The target is holo-[acyl-carrier-protein] synthase from Myxococcia.

Target sequence: MRGIGTDIVDVRRLSRSMRRQASFVEMVFSENERRFCDAQPRPDRHYAARFAAKEAFLKALGMGVFGGVALREIEVVREPGGASLLRLGPTAAAALRQAGGDHPLLSLSHQREMALAFVVVP

Starting nanobody, numbered sequentially along the chain: QVQLQESGGGLVQPGGSLRLSCSASGSSFSIYNFGWYRQALGKQRELVANILSGGNTYYIDSVKGRFTISRDNAKNMVYLQMNSLKPEDTAVYFCNANKWLENSPYDIEEYWGQGTQVTVSS

Here is the predicted structure of the unmutated complex.
Amino acid sequence: MRGIGTDIVDVRRLSRSMRRQASFVEMVFSENERRFCDAQPRPDRHYAARFAAKEAFLKALGMGVFGGVALREIEVVREPGGASLLRLGPTAAAALRQAGGDHPLLSLSHQREMALAFVVVP
Amino acid sequence: QVQLQESGGGLVQPGGSLRLSCSASGSSFSIYNFGWYRQALGKQRELVANILSGGNTYYIDSVKGRFTISRDNAKNMVYLQMNSLKPEDTAVYFCNANKWLENSPYDIEEYWGQGTQVTVSS
């Protein structure tokens, strides 16, 4: 089974949500993701890219944020060569397998105050 | 529309145990996600553990294997069992309830308790 998902995130809108809602960051992002993003010159861009990746993954499976998969389980990991990958926790991995997919592919892009993610489930 | 009240904090020696309780009043307990957060003096609040409406749980690395979050939908209660307590666990512990707002992946509805102090003497 195959799926494709894409998402575009306004960096400023996400930053607003992160500031206004006390538990949002902890609900959405893993400790590793927060550590990586907070170490960057523009943390908000990196948070936005990761948020887009999680949404794109869910769209590729035909799901939404209400579907019972914790967003922090859909973890974006940076490889030494600069590539970004998805690492899935137990609930997210189960959802992937139930959809008939395996080994999701991720591509990220940024421009100004927008972040884009594209996820393919082969 | 949810009121949260924590109890069970106190003073304990290193290696000891405490069980925190969070009583939730109001409508629709079962549709909310719950979390325990803590804030040590002079530090930012951090997530400790959460439990989704579907029962899926998450723990930060520093408490894995020592803390257990649970919920009792029949009694409208959330618990945090804290074992093998360390001085670094000293903090005010807060109960949080949240759910995603309809039609917005950027917005949550959330409620907080007043907090209960946990002190682990060294």

All structures and outcomes here are computed predictions, untested by experiment.

What happens when the binder takes Y58L in CDR2 and Y106R in CDR3? The pair is predicted to be strongly deleterious. Y58 hydrogen-bonds to target R72, and Y106 lies against target R13, L14 and F51. The candidate has no reliable pose, but leucine cannot make that bond, and arginine probably suits a partly greasy, positive site poorly.

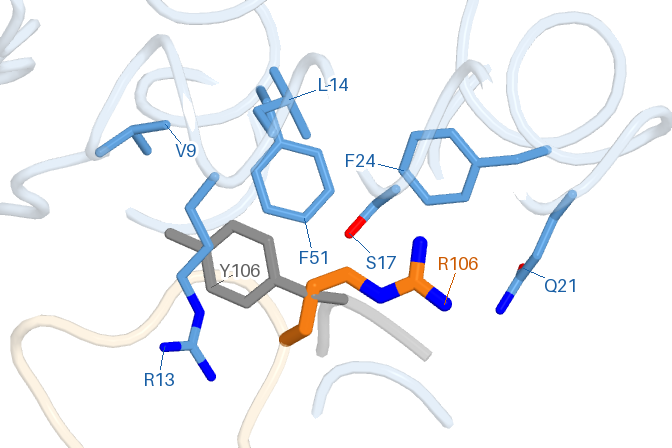
Binder Y106R, old side chain gray and new orange, with target R13, L14 and F51 in blue. Each close-up shows one of several predicted models, with close polar atoms joined by dashes; the text goes by what most predictions agree on, which may be fewer bonds.

What about Y58H with I108M in CDR3? The calculation favors this candidate, which becomes the baseline. Histidine keeps the hydrogen bond to target R72 and adds one to E31. Methionine retains isoleucine's contacts with target Q21, F24 and M27, so the added bond is a plausible, though unisolated, source of the gain.

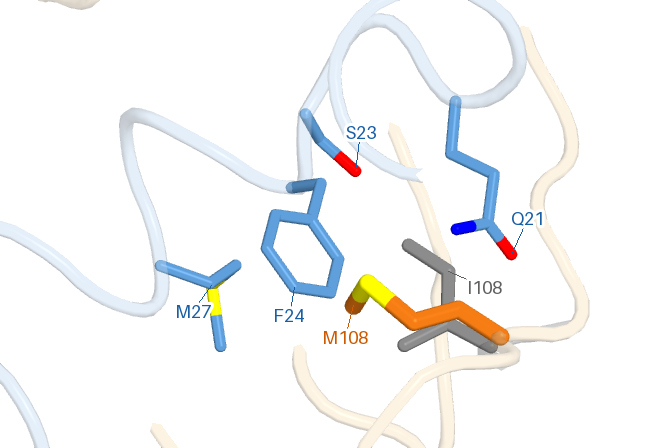
Binder I108M beside target Q21, F24 and M27.

How do N56K and H58L in CDR2 fare with W100Y in CDR3? They are expected to reduce affinity sharply. In the baseline, N56 bonds to the target's G68 backbone, and W100 nestles among target F24, V28, V65, F66 and L71. No dependable pose emerges; losing H58's bonds or bringing a hydroxyl into that hydrophobic patch could each hurt.

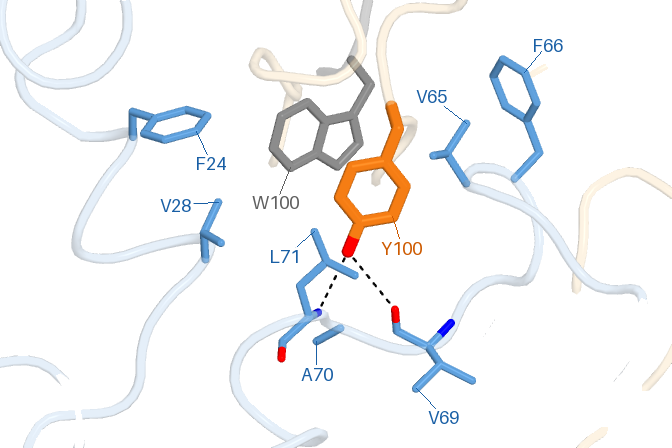
Binder W100Y among target F24, V28, F66 and L71.

Does CDR3 benefit from W100V and P105N? No, they are predicted to destabilize the complex severely. The new contacts are uncertain, but valine probably fills little of tryptophan's space, while the proline being replaced rests against target F51 and E55.

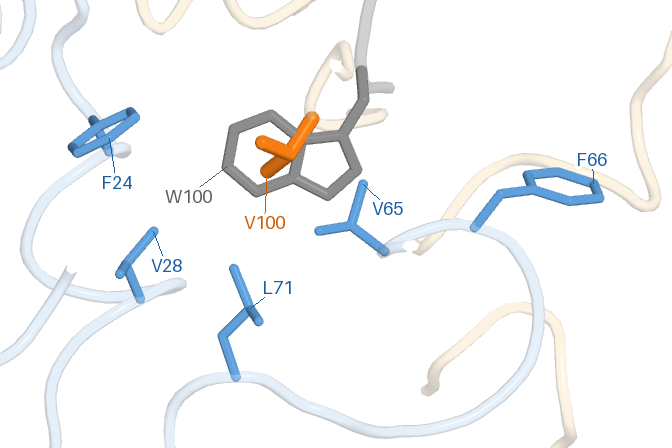
Binder W100V with target F24, V28, V65, F66 and L71.

What follows from N33T in CDR1 and N96T in CDR3? The calculation strongly disfavors them. N33 leans on target M27, whereas N96 only grazes target S23. The candidate cannot be placed reliably, and these modest contacts do not explain so large a loss.

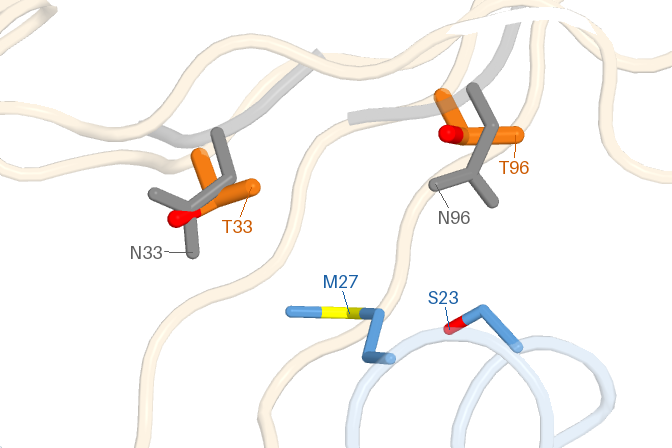
Binder N33T and N96T near target S23 and M27.

What if N56D accompanies N98T and Y106L in CDR3? A large drop in affinity is predicted, with no trustworthy pose. The replaced residues touch target G68 and T91 (N56), M27 (N98), and V9, R13, L14 and F51 (Y106). Leucine may be too small to cover the tyrosine's site, though any of the three could be responsible.

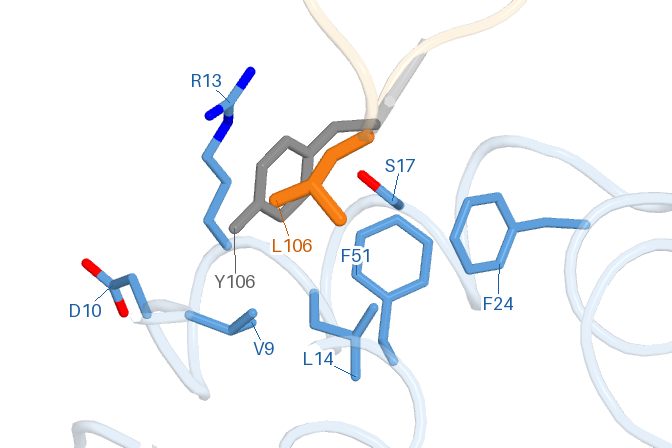
Binder Y106L with target V9, R13, L14 and F51.

How does moving a negative charge within CDR3, through N98D and D107Y, play out? It is predicted to be highly deleterious. The candidate's placement is unresolved, but it removes D107's salt bridges to target R13 and R20 and puts a charge where N98 meets the target's nonpolar M27. Both changes could be costly.

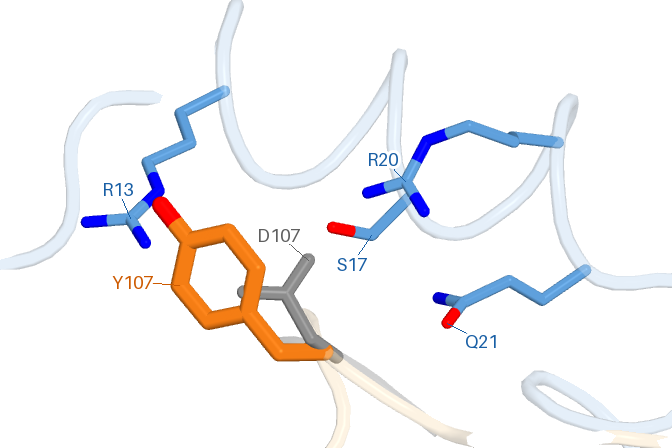
Binder D107Y, laid onto the earlier pose, with target R13, S17, R20 and Q21.

Where do N50L in CDR2 and W100F lead? Together they are predicted to stabilize the complex, and both are kept. N50 hardly reaches the target, whereas leucine presses against its M27 and R72. Phenylalanine holds target F24, V28 and F66 and trades V65 and L71 for M27, suggesting that a smaller nonpolar ring suffices here.

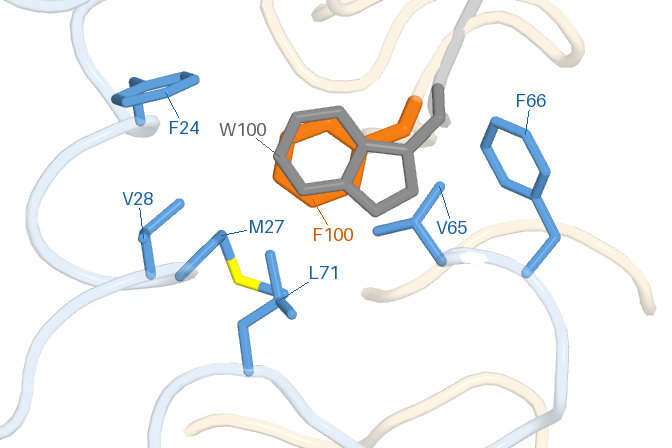
Binder W100F among target F24, M27, V28 and F66.

What do L52Y and N56S in CDR2 do alongside P105N? They are expected to enhance affinity and join the baseline. Where L52 only brushes target M27 and A70, tyrosine lies against both and R72, and hydrogen-bonds to the M27 backbone. Serine turns a faint contact with target E73 into a hydrogen bond. These gains may outweigh the loss of proline's packing against target F51, E55 and V65.

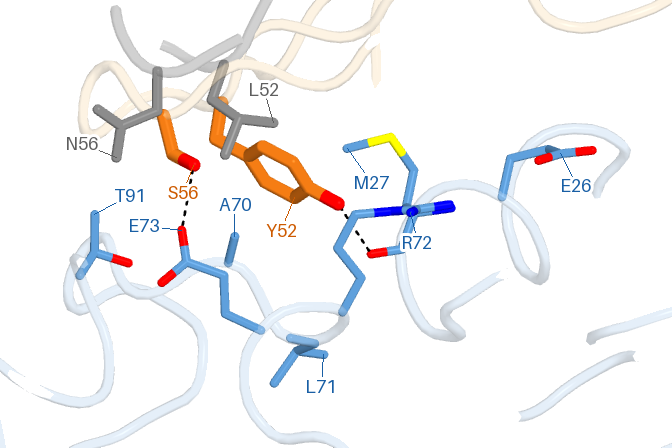
Binder L52Y and N56S with target M27, A70, R72 and E73.

What is the effect of S53T and G54N in CDR2 with E102G in CDR3? The set is predicted to be beneficial and is carried forward. Unlike glycine, N54 packs against target G68 and hydrogen-bonds to T91, the likeliest gain. Position 53 stays marginal, and G102 gives up most of the contact with target F66.

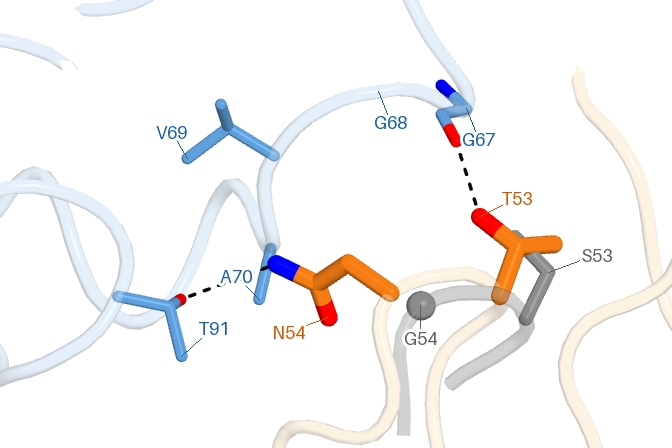
Binder G54N and S53T near target G68 and T91.

Do L50E and F100I help? The calculation disfavors them. Glutamate keeps the contact with target M27 and forms a salt bridge with R72, but isoleucine loses target F24 and merely skims V28 and F66. Poorer hydrophobic packing, along with the lost bond from S56 to target E73, seems to outweigh the new charge pair.

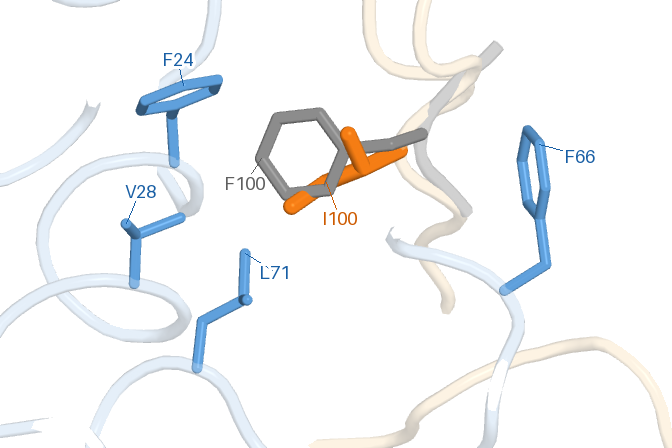
Binder F100I with target F24, V28, F66 and L71.

How does the reversion L50N perform with D107N and M108L? This candidate is expected to reduce affinity. N50 bonds to the target's E26 backbone, and N107 to target S17 and Q21, which D107 now scarcely touches. L108, however, exchanges packing against target Q21 and M27 for S23. Nonpolar cover around M27 may matter more than extra hydrogen bonds.

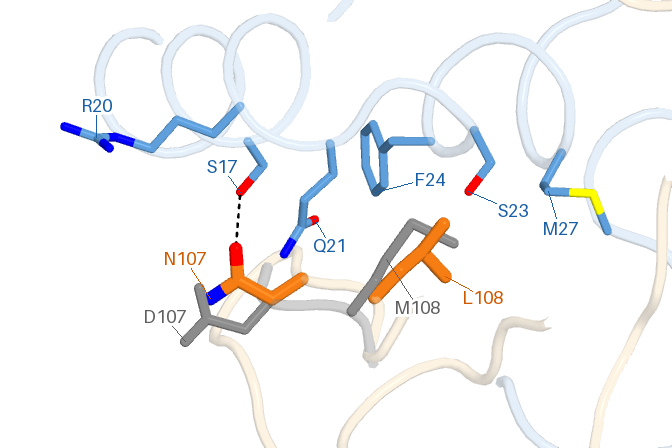
Binder M108L and D107N with target S17, Q21, F24 and M27.

What comes of T53L, H58Y and N105L? They are predicted to destabilize the complex. L105 gains packing against target F51, E55, V65 and L71, while position 53 remains peripheral. Yet Y58 lacks histidine's hydrogen bond to target R72, and binder Y106 slips off target F24, which may account for the net loss.

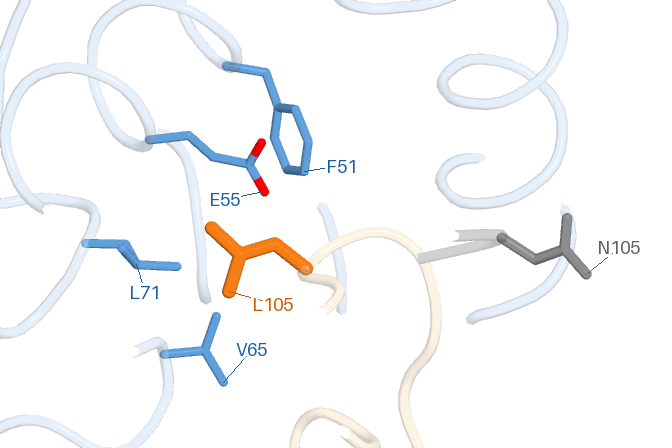
Binder N105L, with the old binder laid onto the new pose, beside target F51, E55, V65 and L71.

What if Y52L, H58Y and G102E restore three starting residues? The combination is predicted to be deleterious. E102 recovers contact with target F66, but L52 loses the bond to the target's M27 backbone and most of its packing. Y58 bonds to target E73 instead of E31 and R72, and binder S56 loses its own bond there. A weakened CDR2 network is the likely cost.

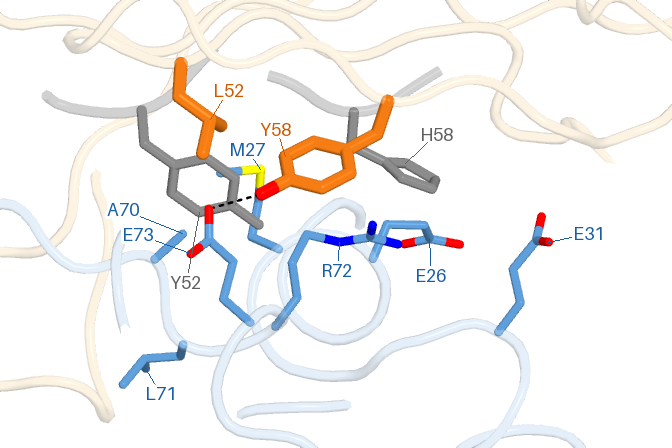
Binder Y52L and H58Y with target M27, E31, R72 and E73.

How does N54F fare with G102R and E110I in CDR3? Predicted affinity falls. F54 spreads over target G68, V69, A70 and T91 but forfeits the T91 hydrogen bond, and R102, like glycine, only grazes target F66. Isoleucine loses E110's bonds to target A22 and S23, and binder Y52 and S56 lose theirs too. The added packing apparently cannot replace these polar contacts.

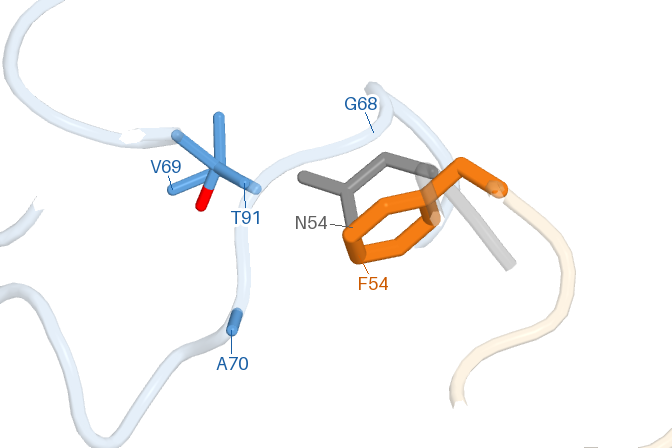
Binder N54F against target G68, V69, A70 and T91.

The best design, strongly favored over the start by the calculation, carries N50L, L52Y, S53T, G54N, N56S, Y58H, W100F, E102G, P105N and I108M: QVQLQESGGGLVQPGGSLRLSCSASGSSFSIYNFGWYRQALGKQRELVALIYTNGSTHYIDSVKGRFTISRDNAKNMVYLQMNSLKPEDTAVYFCNANKFLGNSNYDMEEYWGQGTQVTVSS

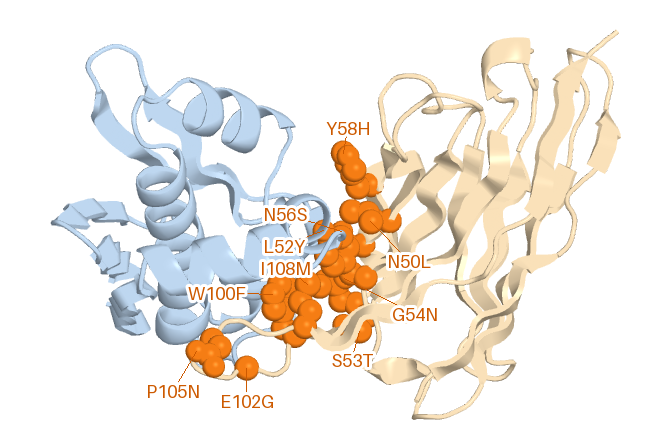
The final complex, with the target pale blue, the binder pale orange and side chains that differ from the start as orange spheres.

For this target, the predictions favor a nonpolar core bordered by well-placed hydrogen bonds, although substitutions always come in groups, so each residue's role is inferred. In the binder's CDR3, they favor a nonpolar aromatic ring at 100 against target F24, V28 and F66, tyrosine at 106 against V9, R13, L14 and F51, methionine at 108 over F24 and M27, and glutamate at 110 bonding to A22 and S23. In CDR2, binder L50 and Y52 cover target M27, while the polar N54, S56 and H58 bond to target T91, E73, and E31 with R72, respectively.

The calculation disfavors candidates with aliphatic residues at binder positions 58, 100, 106 or 110, and those replacing binder N33 or N98 beside target M27. Extra packing or a new salt bridge brings no predicted net gain when the same candidate disturbs the core or its bordering hydrogen bonds.